The target is a DUF7344 domain-containing protein from Halostella, possibly just one domain of it: MTVTVGDPNDVFCALSDARRRHVLYYLLEHDDASLDELADVISGWLTVGRGMTTTPHRRNRIRTDLHHVHLPMLADFGFLEYDWESHHVELRDLSDEIHKLLDESLSVERARTTETPSPLRSQGG

The starting binder is an antibody Fv: VH: EVQLVESGGGLVQPGGSLRLSCAASGFTFSYDSFHWVRQAPGKGLEWVARILLPTLRRNYADSVKGRFTISADTSKNTAYLQMNSLRAEDTAVYYCARINYGEDAVGLHYWGQGTLVTVSS VL: DIQMTQSPSSLSASVGDRVTITCRASQDIYNELAWYQQKPGKAPKLLIYSADELLSGVPSRFSGSGSGTDFTLTISSLQPEDFATYYCQQFEGLISTFGQGTKVEIK

Folding the sequences together gives this model.
Amino acid sequence: MTVTVGDPNDVFCALSDARRRHVLYYLLEHDDASLDELADVISGWLTVGRGMTTTPHRRNRIRTDLHHVHLPMLADFGFLEYDWESHHVELRDLSDEIHKLLDESLSVERARTTETPSPLRSQGG
Amino acid sequence: EVQLVESGGGLVQPGGSLRLSCAASGFTFSYDSFHWVRQAPGKGLEWVARILLPTLRRNYADSVKGRFTISADTSKNTAYLQMNSLRAEDTAVYYCARINYGEDAVGLHYWGQGTLVTVSS
Amino acid sequence: DIQMTQSPSSLSASVGDRVTITCRASQDIYNELAWYQQKPGKAPKLLIYSADELLSGVPSRFSGSGSGTDFTLTISSLQPEDFATYYCQQFEGLISTFGQGTKVEIK
Repeated sequence: MTVTVGDPNDVFCALSDARRRHVLYYLLEHDDASLDELADVISGWLTVGRGMTTTPHRRNRIRTDLHHVHLPMLADFGFLEYDWESHHVELRDLSDEIHKLLDESLSVERARTTETPSPLRSQGG
Repeated sequence: EVQLVESGGGLVQPGGSLRLSCAASGFTFSYDSFHWVRQAPGKGLEWVARILLPTLRRNYADSVKGRFTISADTSKNTAYLQMNSLRAEDTAVYYCARINYGEDAVGLHYWGQGTLVTVSS
Repeated sequence: DIQMTQSPSSLSASVGDRVTITCRASQDIYNELAWYQQKPGKAPKLLIYSADELLSGVPSRFSGSGSGTDFTLTISSLQPEDFATYYCQQFEGLISTFGQGTKVEIK
């Protein structure tokens, strides 16, 4: 039986944070991951996609936020299952509507990363 | 100013029930959790339960699972601990405490004054 | 459940002494550890979060270190107001747990 995300407010709350979106993008391709894999995914996104240096402290904070906030929130909203003890994360079966929304969100993200900012200013906002 | 105020403690007989309240003020409602921590007379701290806001996910220590229920009313910024089937070993000062994940990721930064629960015949 | 073993259970020290308290977790808890100070009749007070992060307003003589399973709270120069009981707490597990406490007493 597929557990569907039912409340639109929960969907938009889930998608309002880039870290949560990148978790979902990764799981759409891989179905499962560990907490540490996802911390690395977010760290990689910050380094490559946002130009931010990821220090050991920043990586530890990313892991802590995933463990205590983002993964539990996504689990409670019905997007994934998160086993606190094993740190295993597994994507749930998502409705066609949610899957389409995530695909569009990813498309927007990719369009942003292909833009080259001018030497004199960052890309538009 | 951030404040947590517990209430509802008292004397109750074994097998009885009691409901504790924790009223919070001065918090930005966001990604928070309420925790209950107890301390029996002359003993150390024991974590009891948490409720994660806004999803209301709840977790309990094994010693109270099935007997205690944590809940929250987010419109009142208040958490509750319903304690049923009370036993003498539940006698303790019960503290409400809170994490604001936007500030202090791992640690109970905010504490109430505690409320005493005594379970005796 | 993750067991937290604190040592020593008590110690006696003089003002100005360097004090070290340790916590050991029964399994890897990464940096998911906090340190608290508690005085008689009072609620605990957070000192250190995320193993080594000093809470704003806590004196710099307090410091935390460690990761994984072994953690240390250090008071570099003990002050009269530091005589209290200290607790560690892990947040890695679904069920959070405290150490048994360390009572720091005068001499």

The site centers on a helical stretch from R61 to F77, where polar and charged residues give way to a hydrophobic patch of V69, P72 and M73. R20 flanks it, as does a loop bearing W84 and E85 that runs into a strand at H87. Broadly, the heavy chain covers the patch and nearby D76, while the light chain faces R63, H67 and the loop.

Binder residues carry H: or L: for the heavy or light chain, target residues have no prefix, and numbering is sequential along each chain. Every structure and binding effect here is a computed prediction, not a measurement. Each trial modifies the working design, meaning the best one so far.

We begin in CDR-H1 with H:Y31→L. The tyrosine hydrogen-bonds to R20 and lies against V69 and M73. The predicted effect on binding is an impairment. Leucine keeps both hydrophobic contacts but cannot make the hydrogen bond, and H:A105 comes away from R61. These losses may contribute, though this swap alone cannot show that either contact is needed.

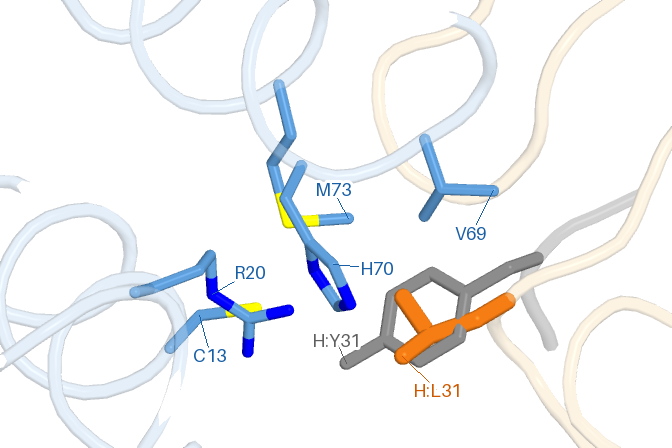
Close-up of H:Y31→L with target R20, V69, H70 and M73, showing the old side chain in gray, the new one in orange and target residues in blue. Dashes in these pictures mark polar contacts in a single prediction; the text goes by what most predictions agree on, which may be fewer bonds.

L:G93→P replaces a CDR-L3 glycine that only grazes W84. Modelled binding deteriorates sharply relative to the working design. The complex has no reliable pose, so there are no new contacts to read. Glycine allows backbone angles that proline forbids, and the loop may need that freedom here.

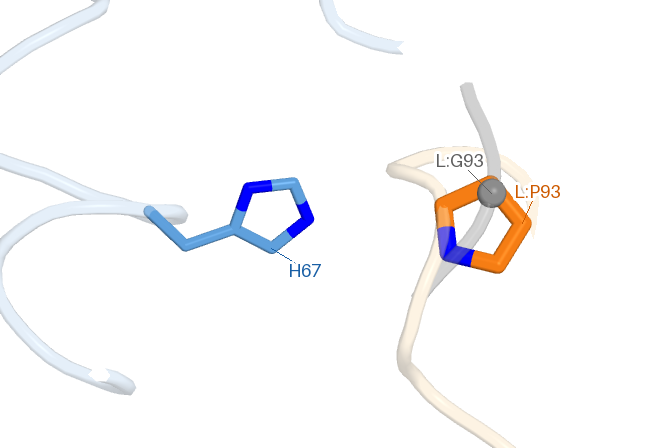
Close-up of L:G93→P with target H67.

In CDR-H2, H:R57→K changes an arginine that rests against P72 and D76 and forms a salt bridge with the latter. If tested, this variant should come out behind the working design. Lysine keeps the charge but makes no persistent contact with the target. Arginine's longer reach and flat guanidinium group probably suit the D76 carboxylate better.

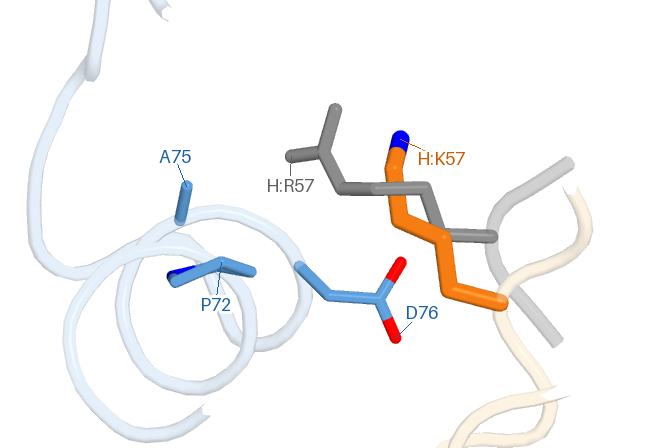
Close-up of H:R57→K with target P72, A75 and D76.

H:L52→F lies in the same loop, where leucine just brushes H68 and P72. The swap is predicted to favor binding strongly, and it joins the working design. Phenylalanine settles against V69 and M73, although H:A105 loses R61 and L:N31 loses N60. The larger ring probably fills space over the hydrophobic patch that leucine leaves open.

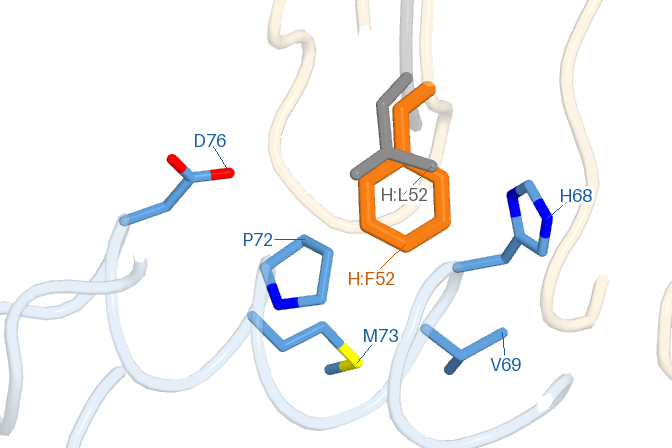
Close-up of H:L52→F with target H68, V69, P72, M73 and D76.

H:G102→D adds a side chain in CDR-H3 where glycine has no lasting target contact. The computed consequence is stronger binding, so the aspartate is carried forward. It hydrogen-bonds to R61 through the backbone, and H:A105 regains its contact with that arginine. No salt bridge appears, so the benefit may come from settling the loop, perhaps helped by a negative charge near R61.

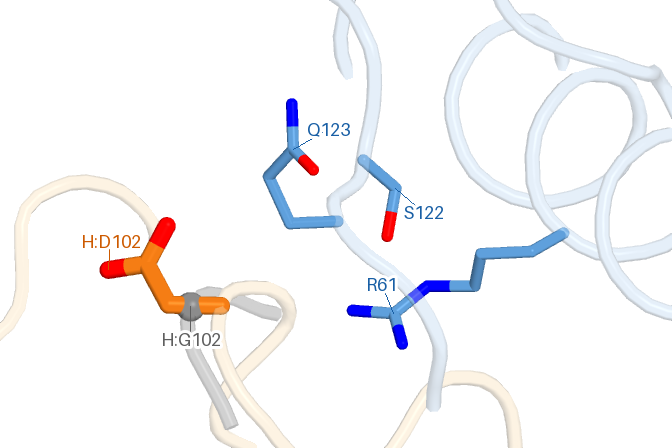
Close-up of H:G102→D with target R61, S122 and Q123.

One trial pairs H:F52→A with L:Q27→M. The phenylalanine covers V69 and M73, while the CDR-L1 glutamine makes no consistent contact. This variant is predicted to perform far worse than the working design. Neither new residue engages the target, H:T55 loses its hold on D76, and H:Y31 loses a hydrogen bond to D17. Uncovering the hydrophobic patch is the likelier cause, but the two swaps are not separated here.

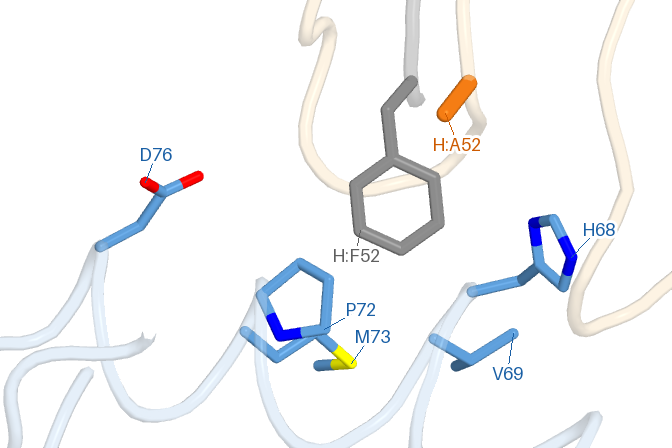
Close-up of H:F52→A with target H68, V69, P72, M73 and D76.

L:E92→W replaces a CDR-L3 glutamate that has a salt bridge to R63, a backbone hydrogen bond to H67 and a hydrogen bond to H87. The model points to impaired binding. Tryptophan keeps bonds to both histidines and lies against them and L35. However, R63 loses its salt bridges to both this position and L:E32, gaining a hydrogen bond from L:N31 instead. The added bulk apparently does not repay the lost charge pairing.

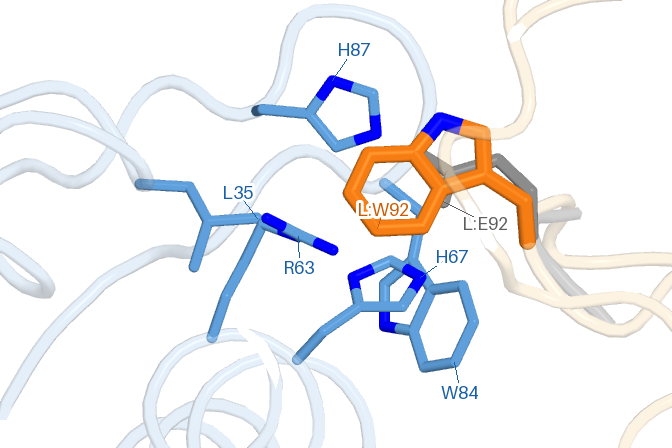
Close-up of L:E92→W with target L35, R63, H67, W84 and H87.

Next door, L:F91→L trims a ring that makes only glancing contact with H67 and H68. Computed binding holds steady, and the swap is not kept. Leucine is just as marginal a contact. Elsewhere, H:D104 gains a salt bridge to R61 and H:V106 meets T64 and H68, while H:A105 lets go of R61 and T64, and L:E32 loses its bridge to R63. These changes seem to cancel.

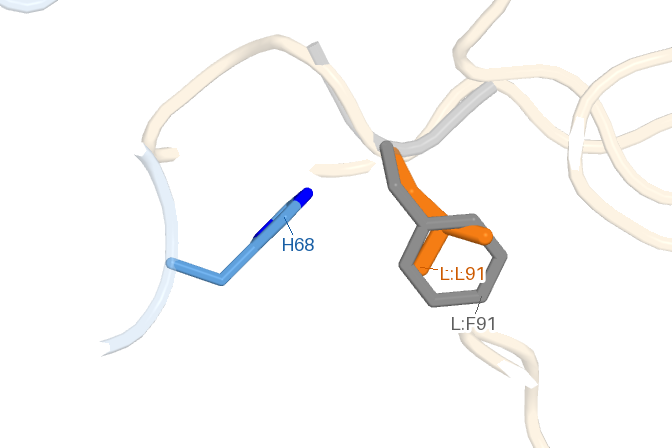
Close-up of L:F91→L with target H68.

L:E32→Y alters a CDR-L1 glutamate that forms a salt bridge with R63 and both touches and hydrogen-bonds to H68. The variant should come out level with the working design, which stays as it is. Tyrosine hydrogen-bonds to R63 and lays its ring along T64, H67 and H68, while L:F91 gains a backbone bond to H68. The broader packing plausibly makes up for the missing charge.

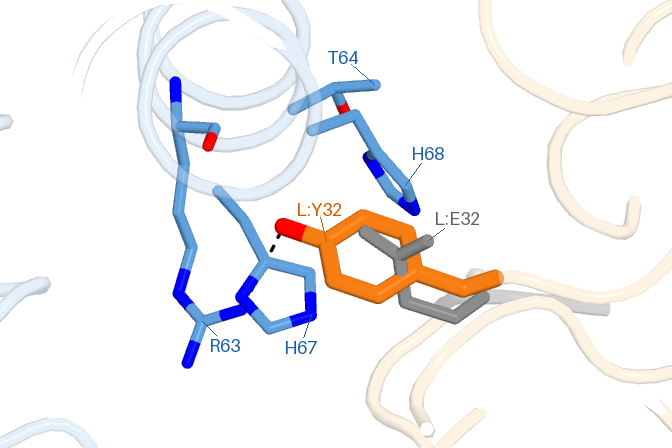
Close-up of L:E32→Y with target R63, T64, H67 and H68.

H:R57→G removes the side chain that lies against D76 and pairs with its charge. The swap is predicted to disfavor binding. Glycine scarcely reaches D76, and as with lysine, the lost salt bridge is the simplest explanation.

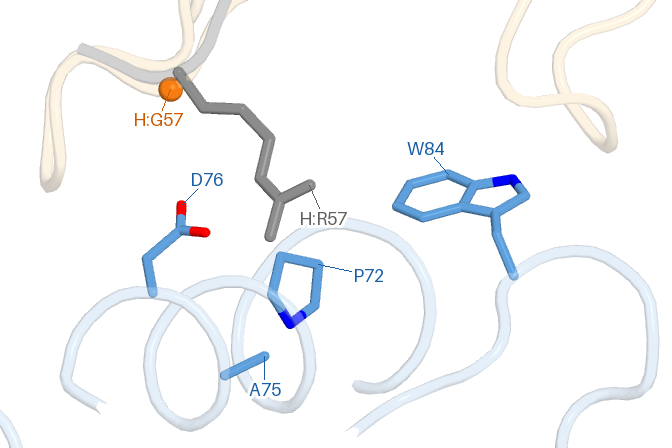
Close-up of H:R57→G with target P72, A75, D76 and W84.

L:F91→L now returns alongside L:L94→P. The phenylalanine skims H67 and H68, and the leucine at L:94 leans on W84. The predicted result is strengthened binding, and both swaps enter the working design. Proline keeps the W84 contact and H:F52 extends to P72. Again H:D104 pairs with R61 and H:V106 meets T64, while H:A105 withdraws.

Since L:F91→L alone is neutral, the gain probably needs the proline, either by itself or in concert with the leucine. Its ring suits the flat face of a tryptophan and may also stiffen CDR-L3 in a useful shape.

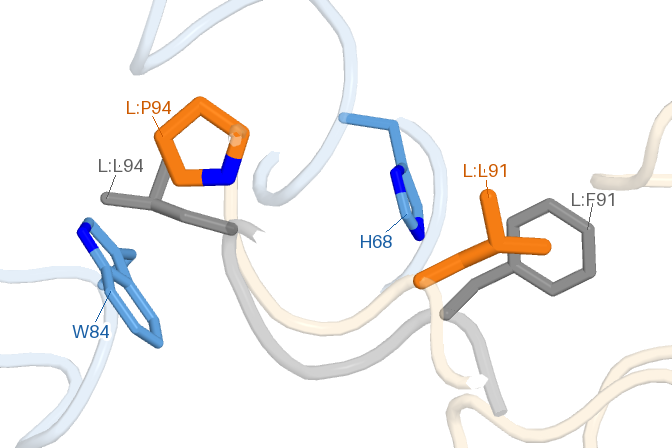
Close-up of L:L94→P and L:F91→L with target H68 and W84.

L:P94→Y exchanges that proline, seated on W84, for an aromatic residue. The variant performs worse than the working design in the model. Tyrosine still contacts W84, but H:F52 loses P72 and L:Y30 loses a hydrogen bond to the backbone of E85. Leucine, proline and tyrosine all reach W84, so loop shape may matter more than the contact itself.

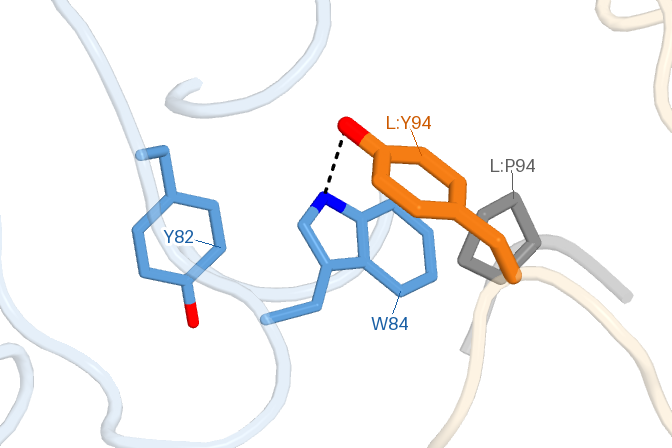
Close-up of L:P94→Y with target Y82 and W84.

L:Q27→K changes a glutamine that, in the current working design, hydrogen-bonds to E85. For predicted binding this is a wash, and the glutamine stays. Lysine turns the hydrogen bond into a salt bridge. At what is probably an exposed edge, competition from water may leave little to gain from the charge.

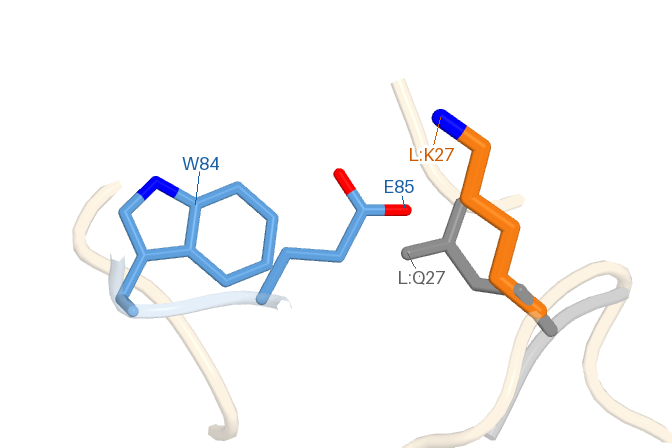
Close-up of L:Q27→K with target W84 and E85.

H:T55→Y enlarges a CDR-H2 threonine that nestles against M73, D76 and F77 and hydrogen-bonds to D76. Modelled binding falls below that of the working design. Tyrosine keeps all of this and adds a bond to the backbone of M73, but H:Y31 and H:P54 lose M73 and H:F52 loses P72. Despite some light-chain gains at N60 and R63, the ring seems to cost more by prying its neighbors off the patch.

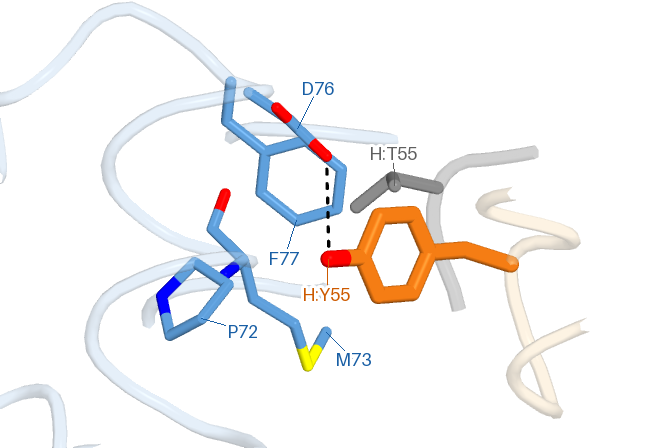
Close-up of H:T55→Y with target P72, M73, D76 and F77.

L:E32→Q neutralizes a glutamate that now sits against H67 and H68 and hydrogen-bonds to H68. This variant should finish even with the working design, and it is not adopted. Glutamine retains the hydrogen bond, though the packing on the histidines goes, as do the contacts of H:F52 with P72 and L:Y30 with E85. Together with the tyrosine result, this suggests that the position needs no negative charge.

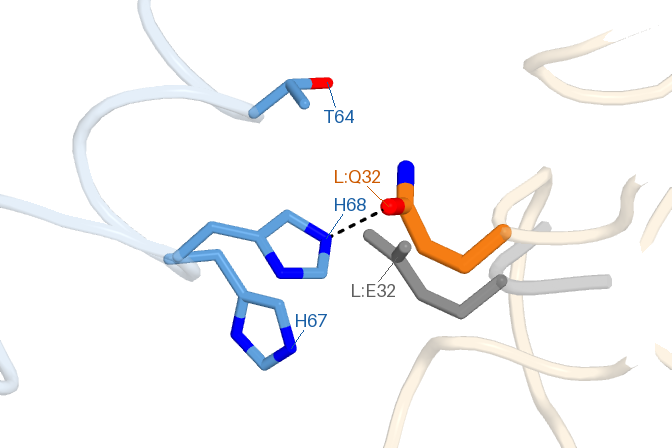
Close-up of L:E32→Q with target T64, H67 and H68.

H:R57→Y puts an aromatic ring in place of the arginine that touches and salt-bridges D76. The swap is predicted to disfavor binding strongly. Tyrosine still rests against D76 but offers it no countercharge. All the replacements here lose the salt bridge, though the contacts do not explain why this one costs the most.

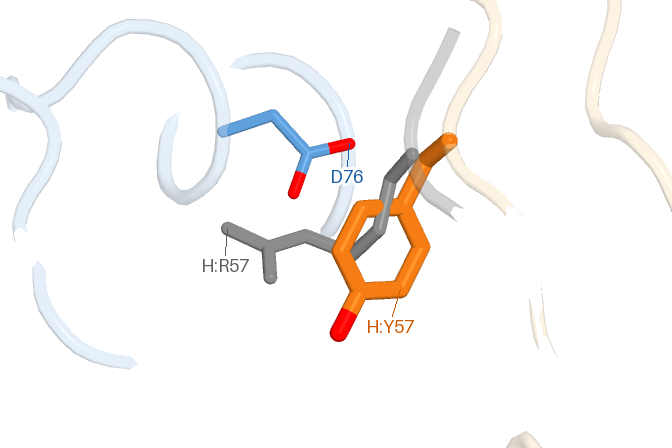
Close-up of H:R57→Y with target D76.

H:Y31→P replaces the tyrosine that hydrogen-bonds to R20 and now covers V69, H70 and M73. The computed consequence is preserved binding, and the working design is unchanged. Proline touches only V69, and H:V106 loses T64. The R20 bond is therefore apparently dispensable, at least in this design. The contacts do not explain why proline is tolerated when leucine was not, though the surrounding sequence has changed between those trials.

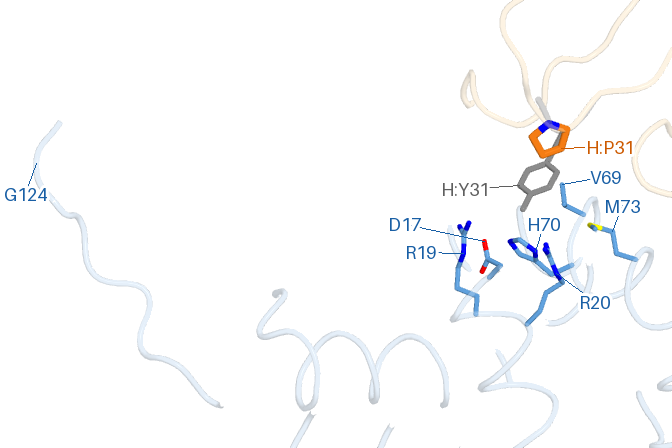
Close-up of H:Y31→P with target D17, R19, R20, V69, H70 and M73.

The best design overall carries H:L52→F, H:G102→D, L:F91→L and L:L94→P. It has a confidently modelled interface and is predicted to bind far better than the starting Fv.

Its sequence is: VH: EVQLVESGGGLVQPGGSLRLSCAASGFTFSYDSFHWVRQAPGKGLEWVARIFLPTLRRNYADSVKGRFTISADTSKNTAYLQMNSLRAEDTAVYYCARINYDEDAVGLHYWGQGTLVTVSS VL: DIQMTQSPSSLSASVGDRVTITCRASQDIYNELAWYQQKPGKAPKLLIYSADELLSGVPSRFSGSGSGTDFTLTISSLQPEDFATYYCQQLEGPISTFGQGTKVEIK

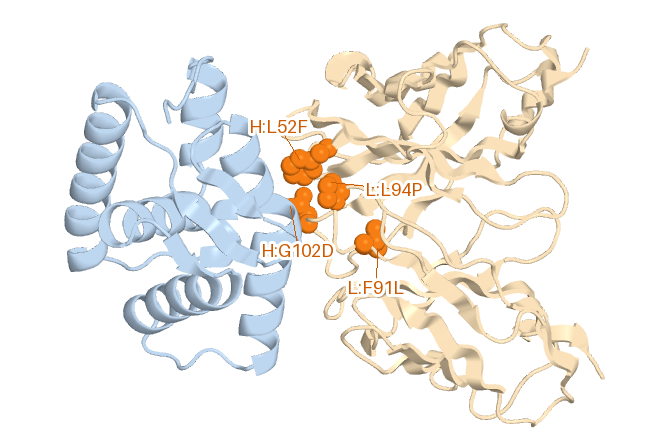
The whole final complex, with the target in pale blue, the binder in pale orange and side chains that differ from the start as orange spheres.

For this target, the predictions favor a binder anchored on the hydrophobic patch and D76 beside it. That means an aromatic ring at H:52 over V69, P72 and M73, a compact threonine at H:55, and arginine specifically at H:57 to pair with D76. Near R61 they favor an acidic CDR-H3, with aspartate at H:102, although in the final model it is H:D104 that makes the salt bridge. In CDR-L3 they favor glutamate at L:92 among the histidines, glycine at L:93, and proline at L:94 against W84, with leucine at L:91 as its tested companion.

There is more latitude at L:32, where glutamate, glutamine and tyrosine all serve, and at L:27, where glutamine and lysine are comparable. Tolerance at H:31 is uneven. The predictions argue against proline at L:93, against replacing H:R57 even with lysine, and against large aromatics at H:55, L:92 or L:94, where a new side chain can touch the target well and still cost its neighbors their contacts.